Scientist: A methionine stands out at this site, its flexible, greasy side chain on a strand near the start of the target. The protein is 3-dehydroquinate dehydratase from Paenibacillus, possibly just one domain, and the binder is a nanobody.

The target sequence is: MKTMISLQNKIIPVYLNESNNKKALDKLGEVLNRKLETGKTAVKNCIRSLISVEISGSEATLHAINEKDTLTISLY

The starting nanobody is: EVQLVESGGGLVQAGGSLRLSCAASGRTSSIHDVGWFRQAPGKERTFVARISWSGGSTYYADSVKGRFTISRDNAKNTVYLQMNSLKPEDTAIYYCAASKVYRGIEIWKYWGQGTQVTVSS

Predicted structure:
Amino acid sequence: MKTMISLQNKIIPVYLNESNNKKALDKLGEVLNRKLETGKTAVKNCIRSLISVEISGSEATLHAINEKDTLTISLY
Amino acid sequence: EVQLVESGGGLVQAGGSLRLSCAASGRTSSIHDVGWFRQAPGKERTFVARISWSGGSTYYADSVKGRFTISRDNAKNTVYLQMNSLKPEDTAIYYCAASKVYRGIEIWKYWGQGTQVTVSS
């Protein structure tokens, strides 16, 4: 299953493995915003080159162009 | 809840024009943007154009700039996509979507059923 988010003027596909798409998407937005507010370089590098997000269970994998910049974050 | 209903798809020859409509109903005051996305056979759904629900600001994918125009009729809660100079590569199912903002992140939460656009050469 797939939907879209807009993040920093980019439109990014989000792939969902769970049936509760609304709750997972609401949580993703909140967690991403908090991570960006920390100002951490790893987060900034990932988001700058983000190509997709995959949600599985309580985690989201933020796939960047370069695998070294890919991050996995907890949603719950 | 927000419901979106697309119409206006069809078969058209290359160089032709079509206008798609997206009628929004329900709790439309919560909408941030309305946009059009498309999915060609065997491909991922991609962004086409978007318009701000309140301010009317527009933004277009590079592949459609100058050919497509997105607009809104406030009185009818309807968003239009005027597609001119159509090319075979514009062939796709076109989806209307509405977004909401959650703490600085825009999420395209509401989707229509899609309308087929086929451009023959």
């Amino acid at each position: 299953m797939k939907t879209m988010i807009s993040l920093q003027n980019k439109i990014i596909p989000v792939y969902l493995n769970e049936s509760n798409n609304k709750k997972a998407l609401d949580k993703l937005g909140e967690v991403l915003n908090r991570k960006l507010e920390t100002g951490k370089t790893a987060v900034k590098n990932c988001i700058r080159s983000l190509i997709s997000v995959e949600i599985s269970g309580s985690e989201a994998t933020l796939h960047a162009i370069n695998e070294k910049d890919t991050l996995t974050i907890s949603l719950y | 809840e927000v419901q979106l209903v697309e119409s206006g798809g069809g078969l058209v020859q290359a160089g032709g024009s079509l206008r798609l409509s997206c009628a929004a109903s329900g709790r439309t005051s919560s909408i941030h943007d309305v946009g059009w996305f498309r999915q060609a056979p065997g491909k991922e759904r991609t962004f086409v154009a978007r318009i701000s629900w309140s301010g009317g600001s527009t933004y277009y994918a590079d592949s459609v700039k100058g050919r497509f125009t997105i607009s809104r009729d406030n009185a009818k809660n309807t968003v239009y996509l005027q597609m001119n100079s159509l090319k075979p590569e514009d062939t796709a199912i076109y989806y209307c979507a509405a977004s909401k903002v959650y703490r600085g992140i825009e999420i395209w939460k509401y989707w229509g059923q899609g309308t087929q656009v086929t451009v023959s050469s």

Colleague: That is target Met4, and the site spans both its strand and a helix. Every structure and outcome here comes from structure prediction, with no binding measured. Numbering runs sequentially along each chain, not by an antibody scheme.

Scientist: Could Trp108Leu, in the binder's CDR3 loop, weaken the interaction?

Colleague: Yes, it likely weakens it. Neither this variant nor the starting design is placed reliably on the target, so contacts can't say why. The starting design remains our best so far, the incumbent.

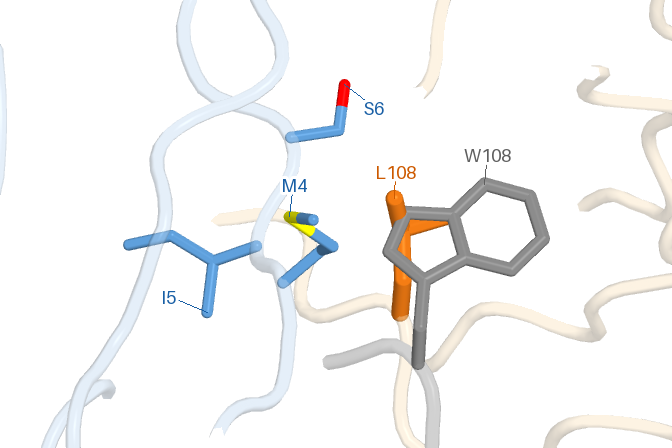
Trp108Leu near target Met4, Ile5 and Ser6, with the old side chain gray, the new one orange and target residues blue. The close-ups each come from a single predicted structure, whose polar contacts are dashed; the text goes by what most predictions agree on, which may be fewer bonds.

Scientist: Does Gly104Ala, also in CDR3, impair binding?

Colleague: No, it improves predicted binding and becomes the incumbent. The nanobody now has a credible pose, in which the Ala104 backbone hydrogen-bonds to target Asn33. Alanine allows fewer backbone shapes than glycine, so it may steady the loop.

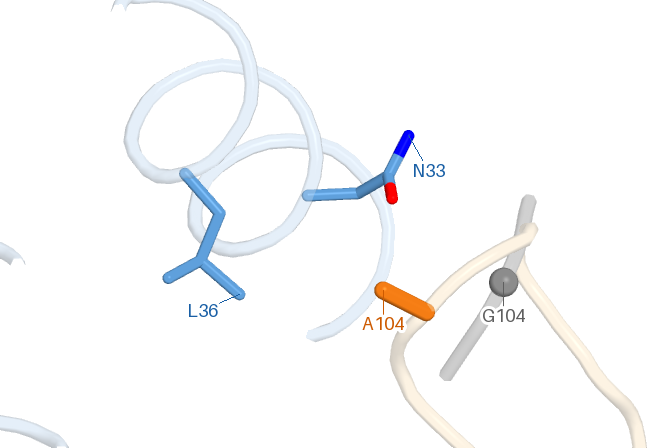
Gly104Ala beside target Asn33 and Leu36.

Scientist: Is the CDR3 variant with Tyr102Phe, Ile105Tyr and Ile107Thr worse than the incumbent?

Colleague: Yes, it is predicted to be far worse, and its placement becomes uncertain. In the incumbent, Tyr102 lies along the target helix, Ile105 meets target Leu7, Leu32, Asn33 and Leu36, and Ile107 meets target Ile5, Leu25 and Gly29. Bulkier or more polar residues may suit that largely greasy surface poorly, but no single mutation can be blamed.

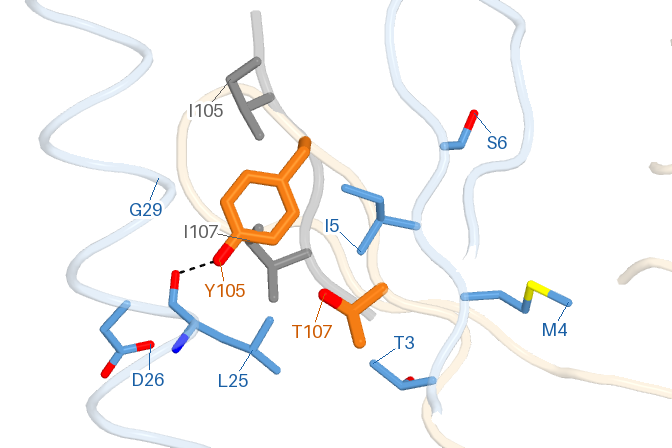
Ile105Tyr and Ile107Thr with target Thr3 through Ser6, Leu25, Asp26 and Gly29.

Scientist: Is the Tyr110Val variant a stronger binder?

Colleague: No, it should bind about as well, so the incumbent stays. Tyr110, at the end of CDR3, rests against target Lys22, while the shorter valine keeps no lasting contact. That contact appears dispensable.

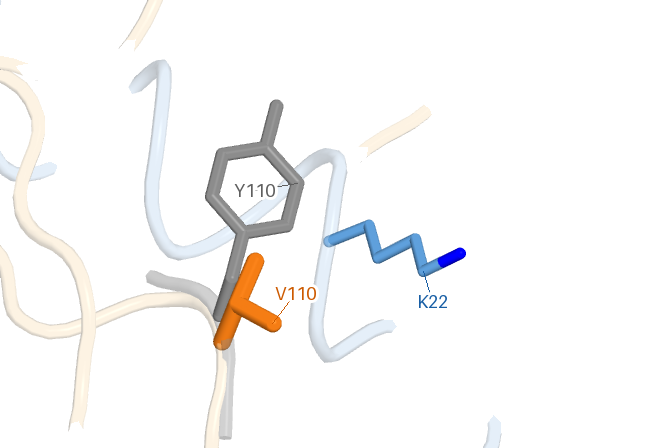
Tyr110Val beside target Lys22.

Scientist: Would a variant with Tyr102Val, Ile105Leu and Glu106Arg bind better or worse?

Colleague: Far worse in the prediction, with no dependable pose, so it is dropped. The incumbent's Glu106 hydrogen-bonds to target Ser6 through both backbone and side chain. This variant reverses that residue's charge, removes the ring lying against the helix and reshapes the hydrophobic side chain at 105. Any of these could contribute.

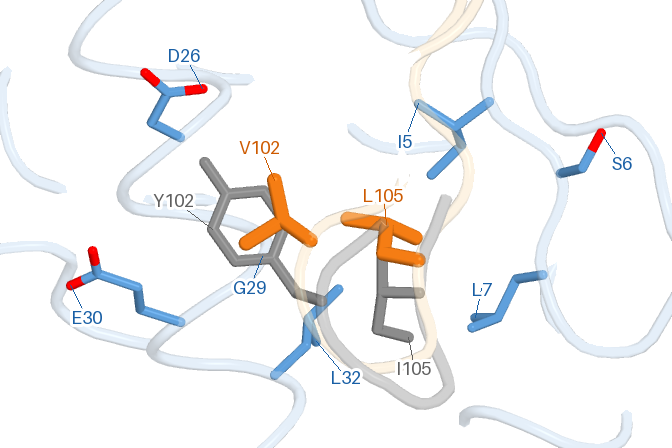
Ile105Leu and Tyr102Val with target Ile5 through Leu7, Asp26, Gly29, Glu30 and Leu32.

Scientist: Were the binder to carry His32Asn, Lys100Arg and Ala104Gly, how would it fare?

Colleague: Likely far worse than the incumbent, again without a settled pose. Beforehand, His32 in CDR1 has no persistent target contact, and Lys100 in CDR3 only grazes target Asp26. Undoing the helpful alanine beside target Asn33 is the natural suspect, though this variant doesn't isolate it.

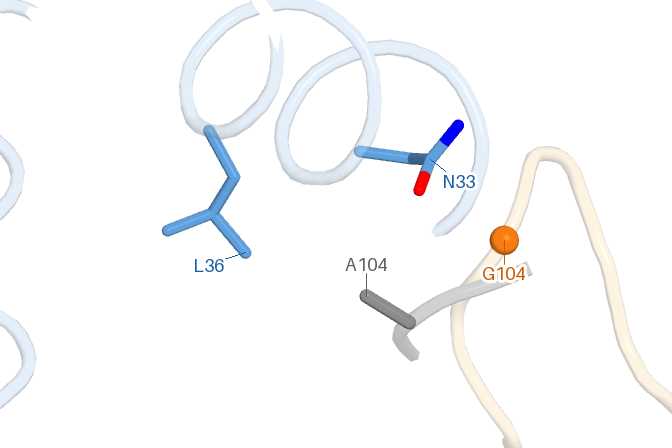
Ala104Gly near target Asn33 and Leu36, with the variant laid onto the earlier design's pose.

Scientist: Could Arg50Asn, in CDR2, weaken the interaction?

Colleague: Unlikely; it should stay similar, and Arg50 is kept. The arginine only brushes target Ser6, and asparagine makes no stable contact. Elsewhere, binder Arg103 gains packing against target Glu37, while binder Phe37 leaves target Ile11 and binder Glu106 loses a hydrogen bond to Ser6. These shifts may be minor or may cancel.

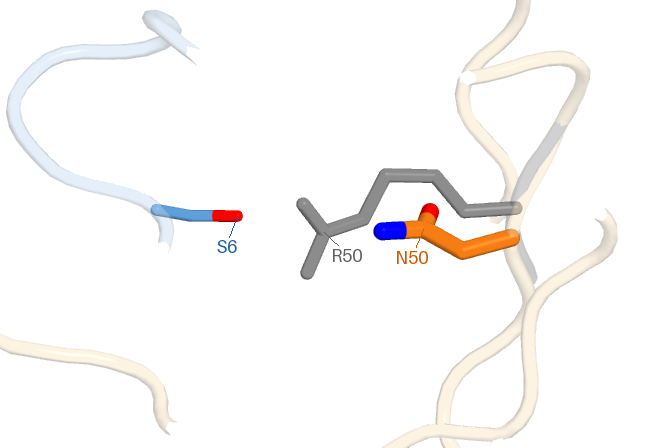
Arg50Asn near target Ser6.

Scientist: Does combining Val34Met, Arg103Gly and Lys109Gln impair binding?

Colleague: No, computed binding improves, and all three pass into the incumbent. Position 34, in CDR1, has no sustained target contact either way. In CDR3, Gly103 gives up arginine's salt bridge to target Glu37 and just skims target Asn33. Lys109 lies against target Lys22 and forms a salt bridge with Asp26, whereas Gln109 meets target Leu25 and hydrogen-bonds to Asp26. Losing salt bridges hardly explains a gain, and the credit can't be divided from this variant.

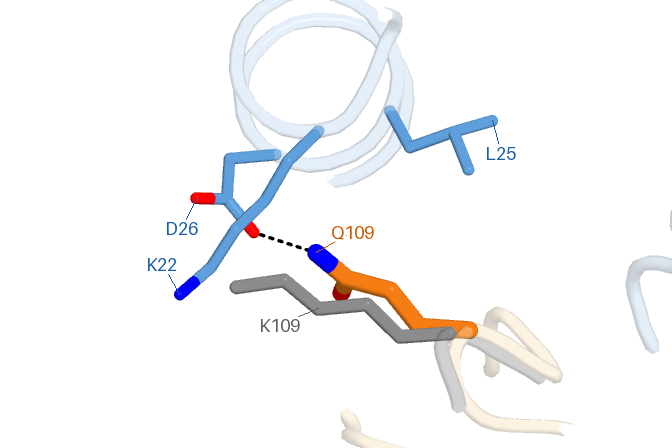
Lys109Gln with target Lys22, Leu25 and Asp26.

Scientist: Is a variant with Ala104Gly alone worse than this incumbent?

Colleague: Yes, it is modelled as far worse, so alanine stays. Both residues make the backbone hydrogen bond to target Asn33, so that bond doesn't explain the difference. I infer that the methyl group helps hold the loop in shape.

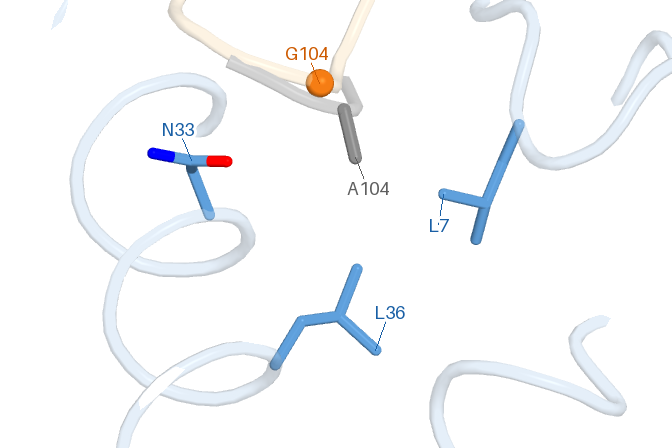
Ala104Gly with target Leu7, Asn33 and Leu36.

Scientist: Is the Ser99Ala variant a stronger binder?

Colleague: No, it is expected to bind about as well and isn't adopted. Neither residue at this CDR3 position engages the target steadily, so the hydroxyl seems unneeded. Binder Arg50 and Tyr59 pick up contacts with target Asn9, while binder Glu106 loses its packing against target Ser6.

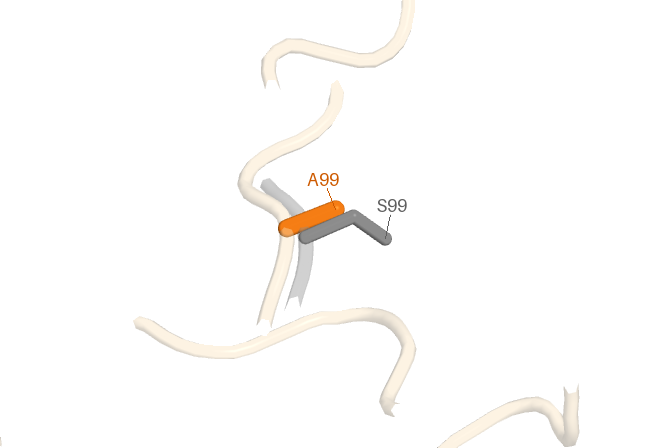
Ser99Ala, with no target residue close enough to draw.

Scientist: Would the His32Tyr variant bind better or worse?

Colleague: Neither; the prediction is about the same, and histidine stays. Even the larger ring finds no regular contact from this CDR1 position. Binder Arg50 moves its hydrogen bond from target Ser6 to Asn9, and binder Tyr59 settles against Asn9 too, without evident benefit.

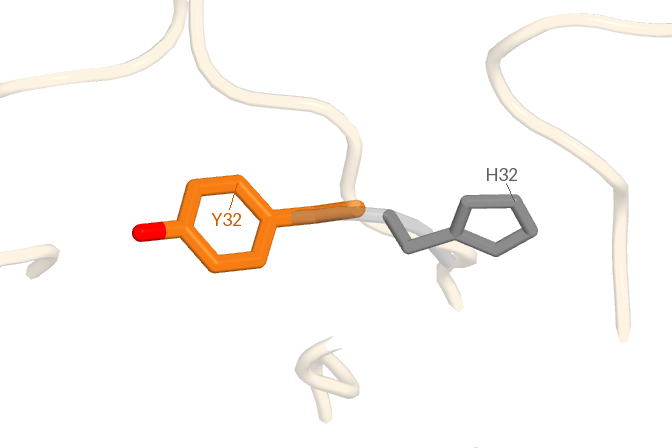
His32Tyr, with no target residue near enough to show.

Scientist: Were the binder to carry Arg50Asp, how would it fare?

Colleague: Likely far worse than the incumbent, whose Arg50 hydrogen-bonds to target Ser6. Aspartate loses that bond, and CDR3 suffers too: Glu106 loses a hydrogen bond to Ser6, Ile107 comes off target Gly29, and Trp108 comes off target Ile5. Binder Lys100 also approaches the like-charged target Lys22. Since neutral asparagine is tolerated in an earlier incumbent, the trouble may be the added negative charge, perhaps repelling Glu106.

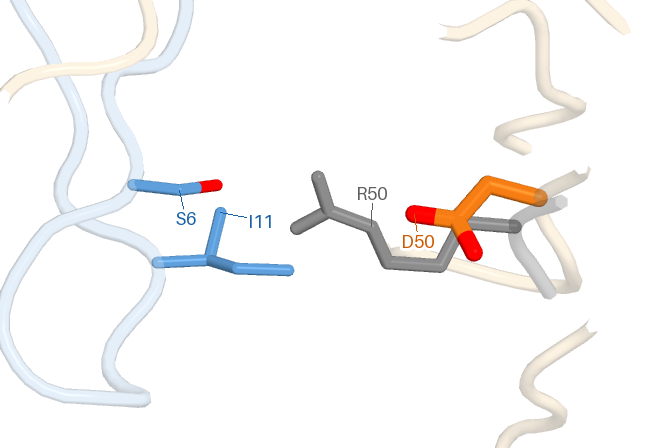
Arg50Asp near target Ser6 and Ile11.

Scientist: Could Tyr102Phe by itself weaken the interaction?

Colleague: Unlikely; it should stay similar, and tyrosine is retained. Phenylalanine loses the hydrogen bond to target Asp26 but still covers Asp26, Gly29 and Glu30. A helix glycine leaves room for a flat ring, which seems to matter more than the hydroxyl. That shifts suspicion toward Ile105Tyr and Ile107Thr in the earlier combination.

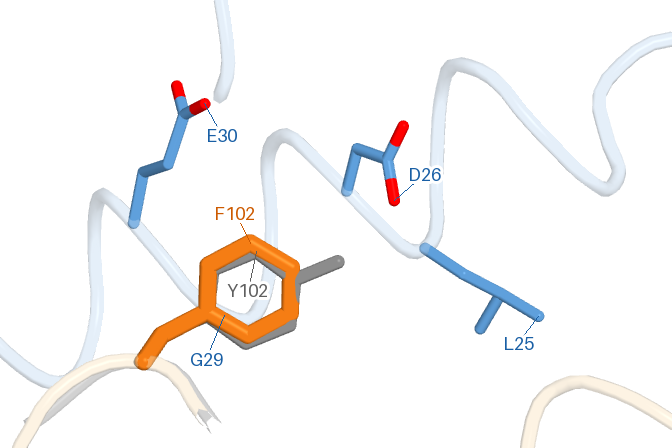
Tyr102Phe with target Leu25, Asp26, Gly29 and Glu30.

Scientist: Does Gln109Lys impair binding?

Colleague: No, it improves modelled binding, and lysine returns to the incumbent. Packing shifts from target Leu25 to Lys22, and the hydrogen bond to target Asp26 becomes a salt bridge, plausibly the source of the gain. The earlier three-mutation improvement therefore seems to come from Val34Met, Arg103Gly or both.

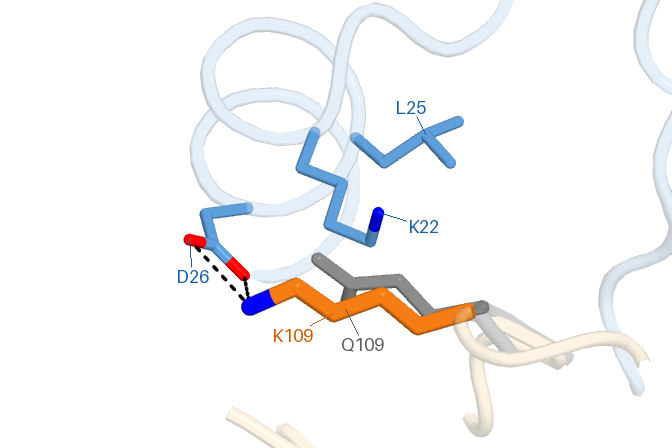
Gln109Lys with target Lys22, Leu25 and Asp26.

Scientist: Is the Gly103Thr variant worse than the incumbent?

Colleague: Yes, far worse by prediction, so glycine stays. Both residues only brush target Asn33, leaving the contacts uninformative. Arginine here is compatible with a pose, so a side chain isn't forbidden. Threonine branches right next to the backbone, which may hinder the turn this loop takes.

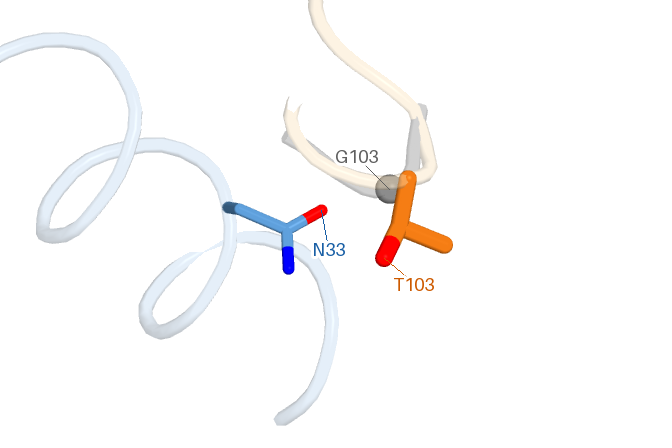
Gly103Thr beside target Asn33.

Scientist: With Lys109 restored, is the Ala104Gly variant a stronger binder?

Colleague: No, it is predicted to be weaker, and alanine is kept. The backbone bond to target Asn33 again survives. The penalty is smaller than with Gln109 present, but it still fits the idea that glycine leaves this position too flexible.

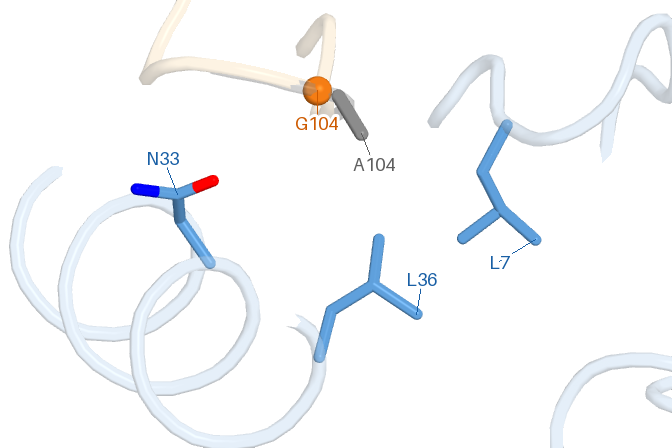
Ala104Gly near target Leu7, Asn33 and Leu36.

Scientist: Would Trp108Leu make this incumbent bind better or worse?

Colleague: Far worse, as computed, so it is set aside. Trp108 makes backbone hydrogen bonds with target Thr3 and Met4, lies against Met4 and Ile5, and hydrogen-bonds to Ser6. Leucine keeps the backbone bonds and Met4 packing but loses the Ile5 and Ser6 contacts. It may be a poor substitute for a broad, flat ring.

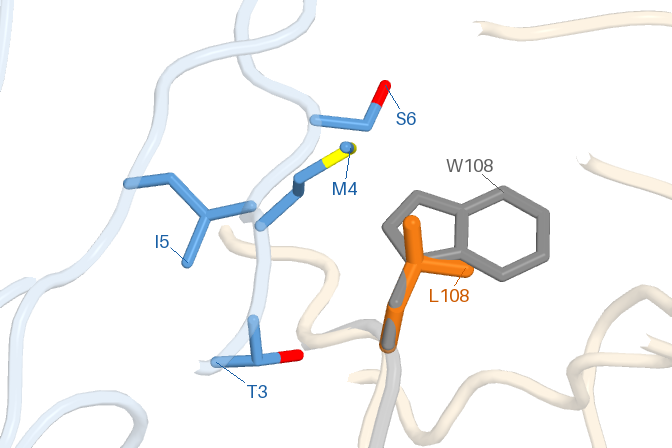
Trp108Leu with target Thr3, Met4, Ile5 and Ser6.

Scientist: And were the binder to carry Trp108Tyr?

Colleague: Likely on par with the incumbent, which stays. Tyrosine keeps and loses the same contacts as leucine; in addition, binder Arg45 leaves target Met4 and binder Ile107 leaves target Gly29. So the lost Ile5 and Ser6 contacts can't by themselves explain leucine's penalty. A preference for aromatic bulk would fit all three residues.

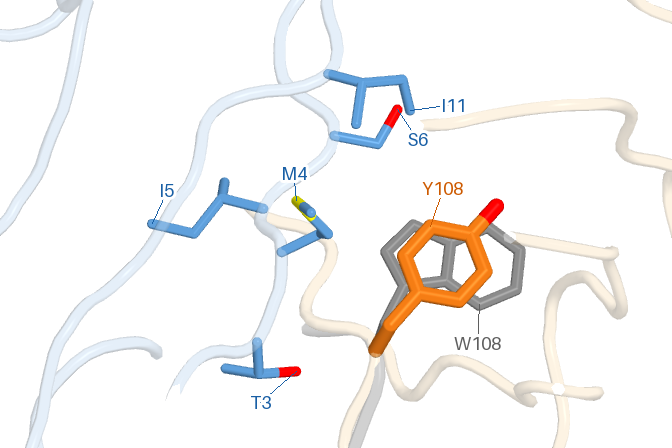
Trp108Tyr with target Thr3 through Ser6 and Ile11.

Scientist: Could Glu106Phe weaken the interaction?

Colleague: Yes, it likely weakens it, and glutamate stays. Phenylalanine preserves the backbone pairing and packing with target Ser6, but its ring can't replace the side-chain hydrogen bond, and binder Tyr59 newly touching target Asn9 doesn't compensate. A polar partner may suit the serine better, although Arg50Asn loses that bond without clear cost, so the ring's bulk may also matter.

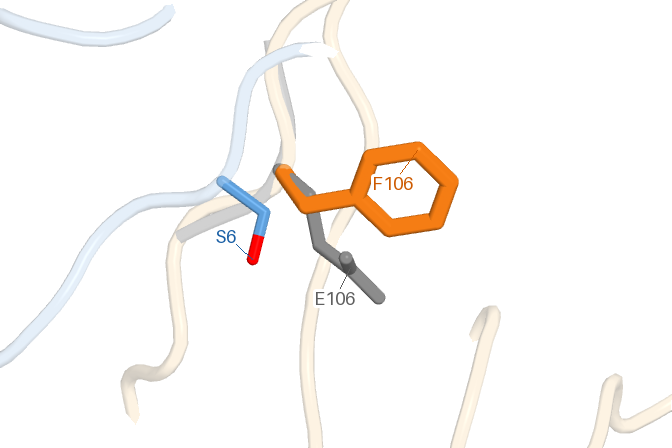
Glu106Phe beside target Ser6.

Scientist: Which design comes out best overall?

Colleague: The one carrying Val34Met, Arg103Gly and Gly104Ala. It is predicted to be far better than the start, with moderate confidence in its interface.

Its sequence is: EVQLVESGGGLVQAGGSLRLSCAASGRTSSIHDMGWFRQAPGKERTFVARISWSGGSTYYADSVKGRFTISRDNAKNTVYLQMNSLKPEDTAIYYCAASKVYGAIEIWKYWGQGTQVTVSS

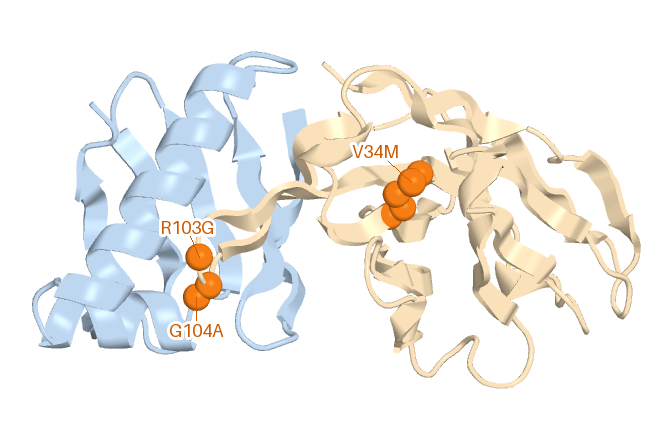
The final complex, with the target pale blue, the binder pale orange and side chains that differ from the start as orange spheres.

Scientist: What does this target want from a binder?

Colleague: The predictions favor a CDR3 that pairs with the target strand through the backbones of residues 106 and 108, while Ile105 and Ile107 reach the hydrophobic surface shared by strand and helix. Those isoleucines are never changed alone, so their importance is inferred. The framework adds support: Phe37, Arg45 and Trp111 gather around target Met4, Phe47 meets target Ile11, and Glu44 forms a salt bridge with target Lys2.

Within the loop, the predictions favor an aromatic ring at 102, glycine at 103, alanine at 104, glutamate at 106, tryptophan or tyrosine at 108, and lysine at 109 facing target Asp26. They tolerate the single mutations tried at binder positions 32, 99 and 110. They argue against aspartate at 50, threonine at 103, glycine at 104, phenylalanine at 106, leucine at 108, and replacing several of the loop's central contact residues at once.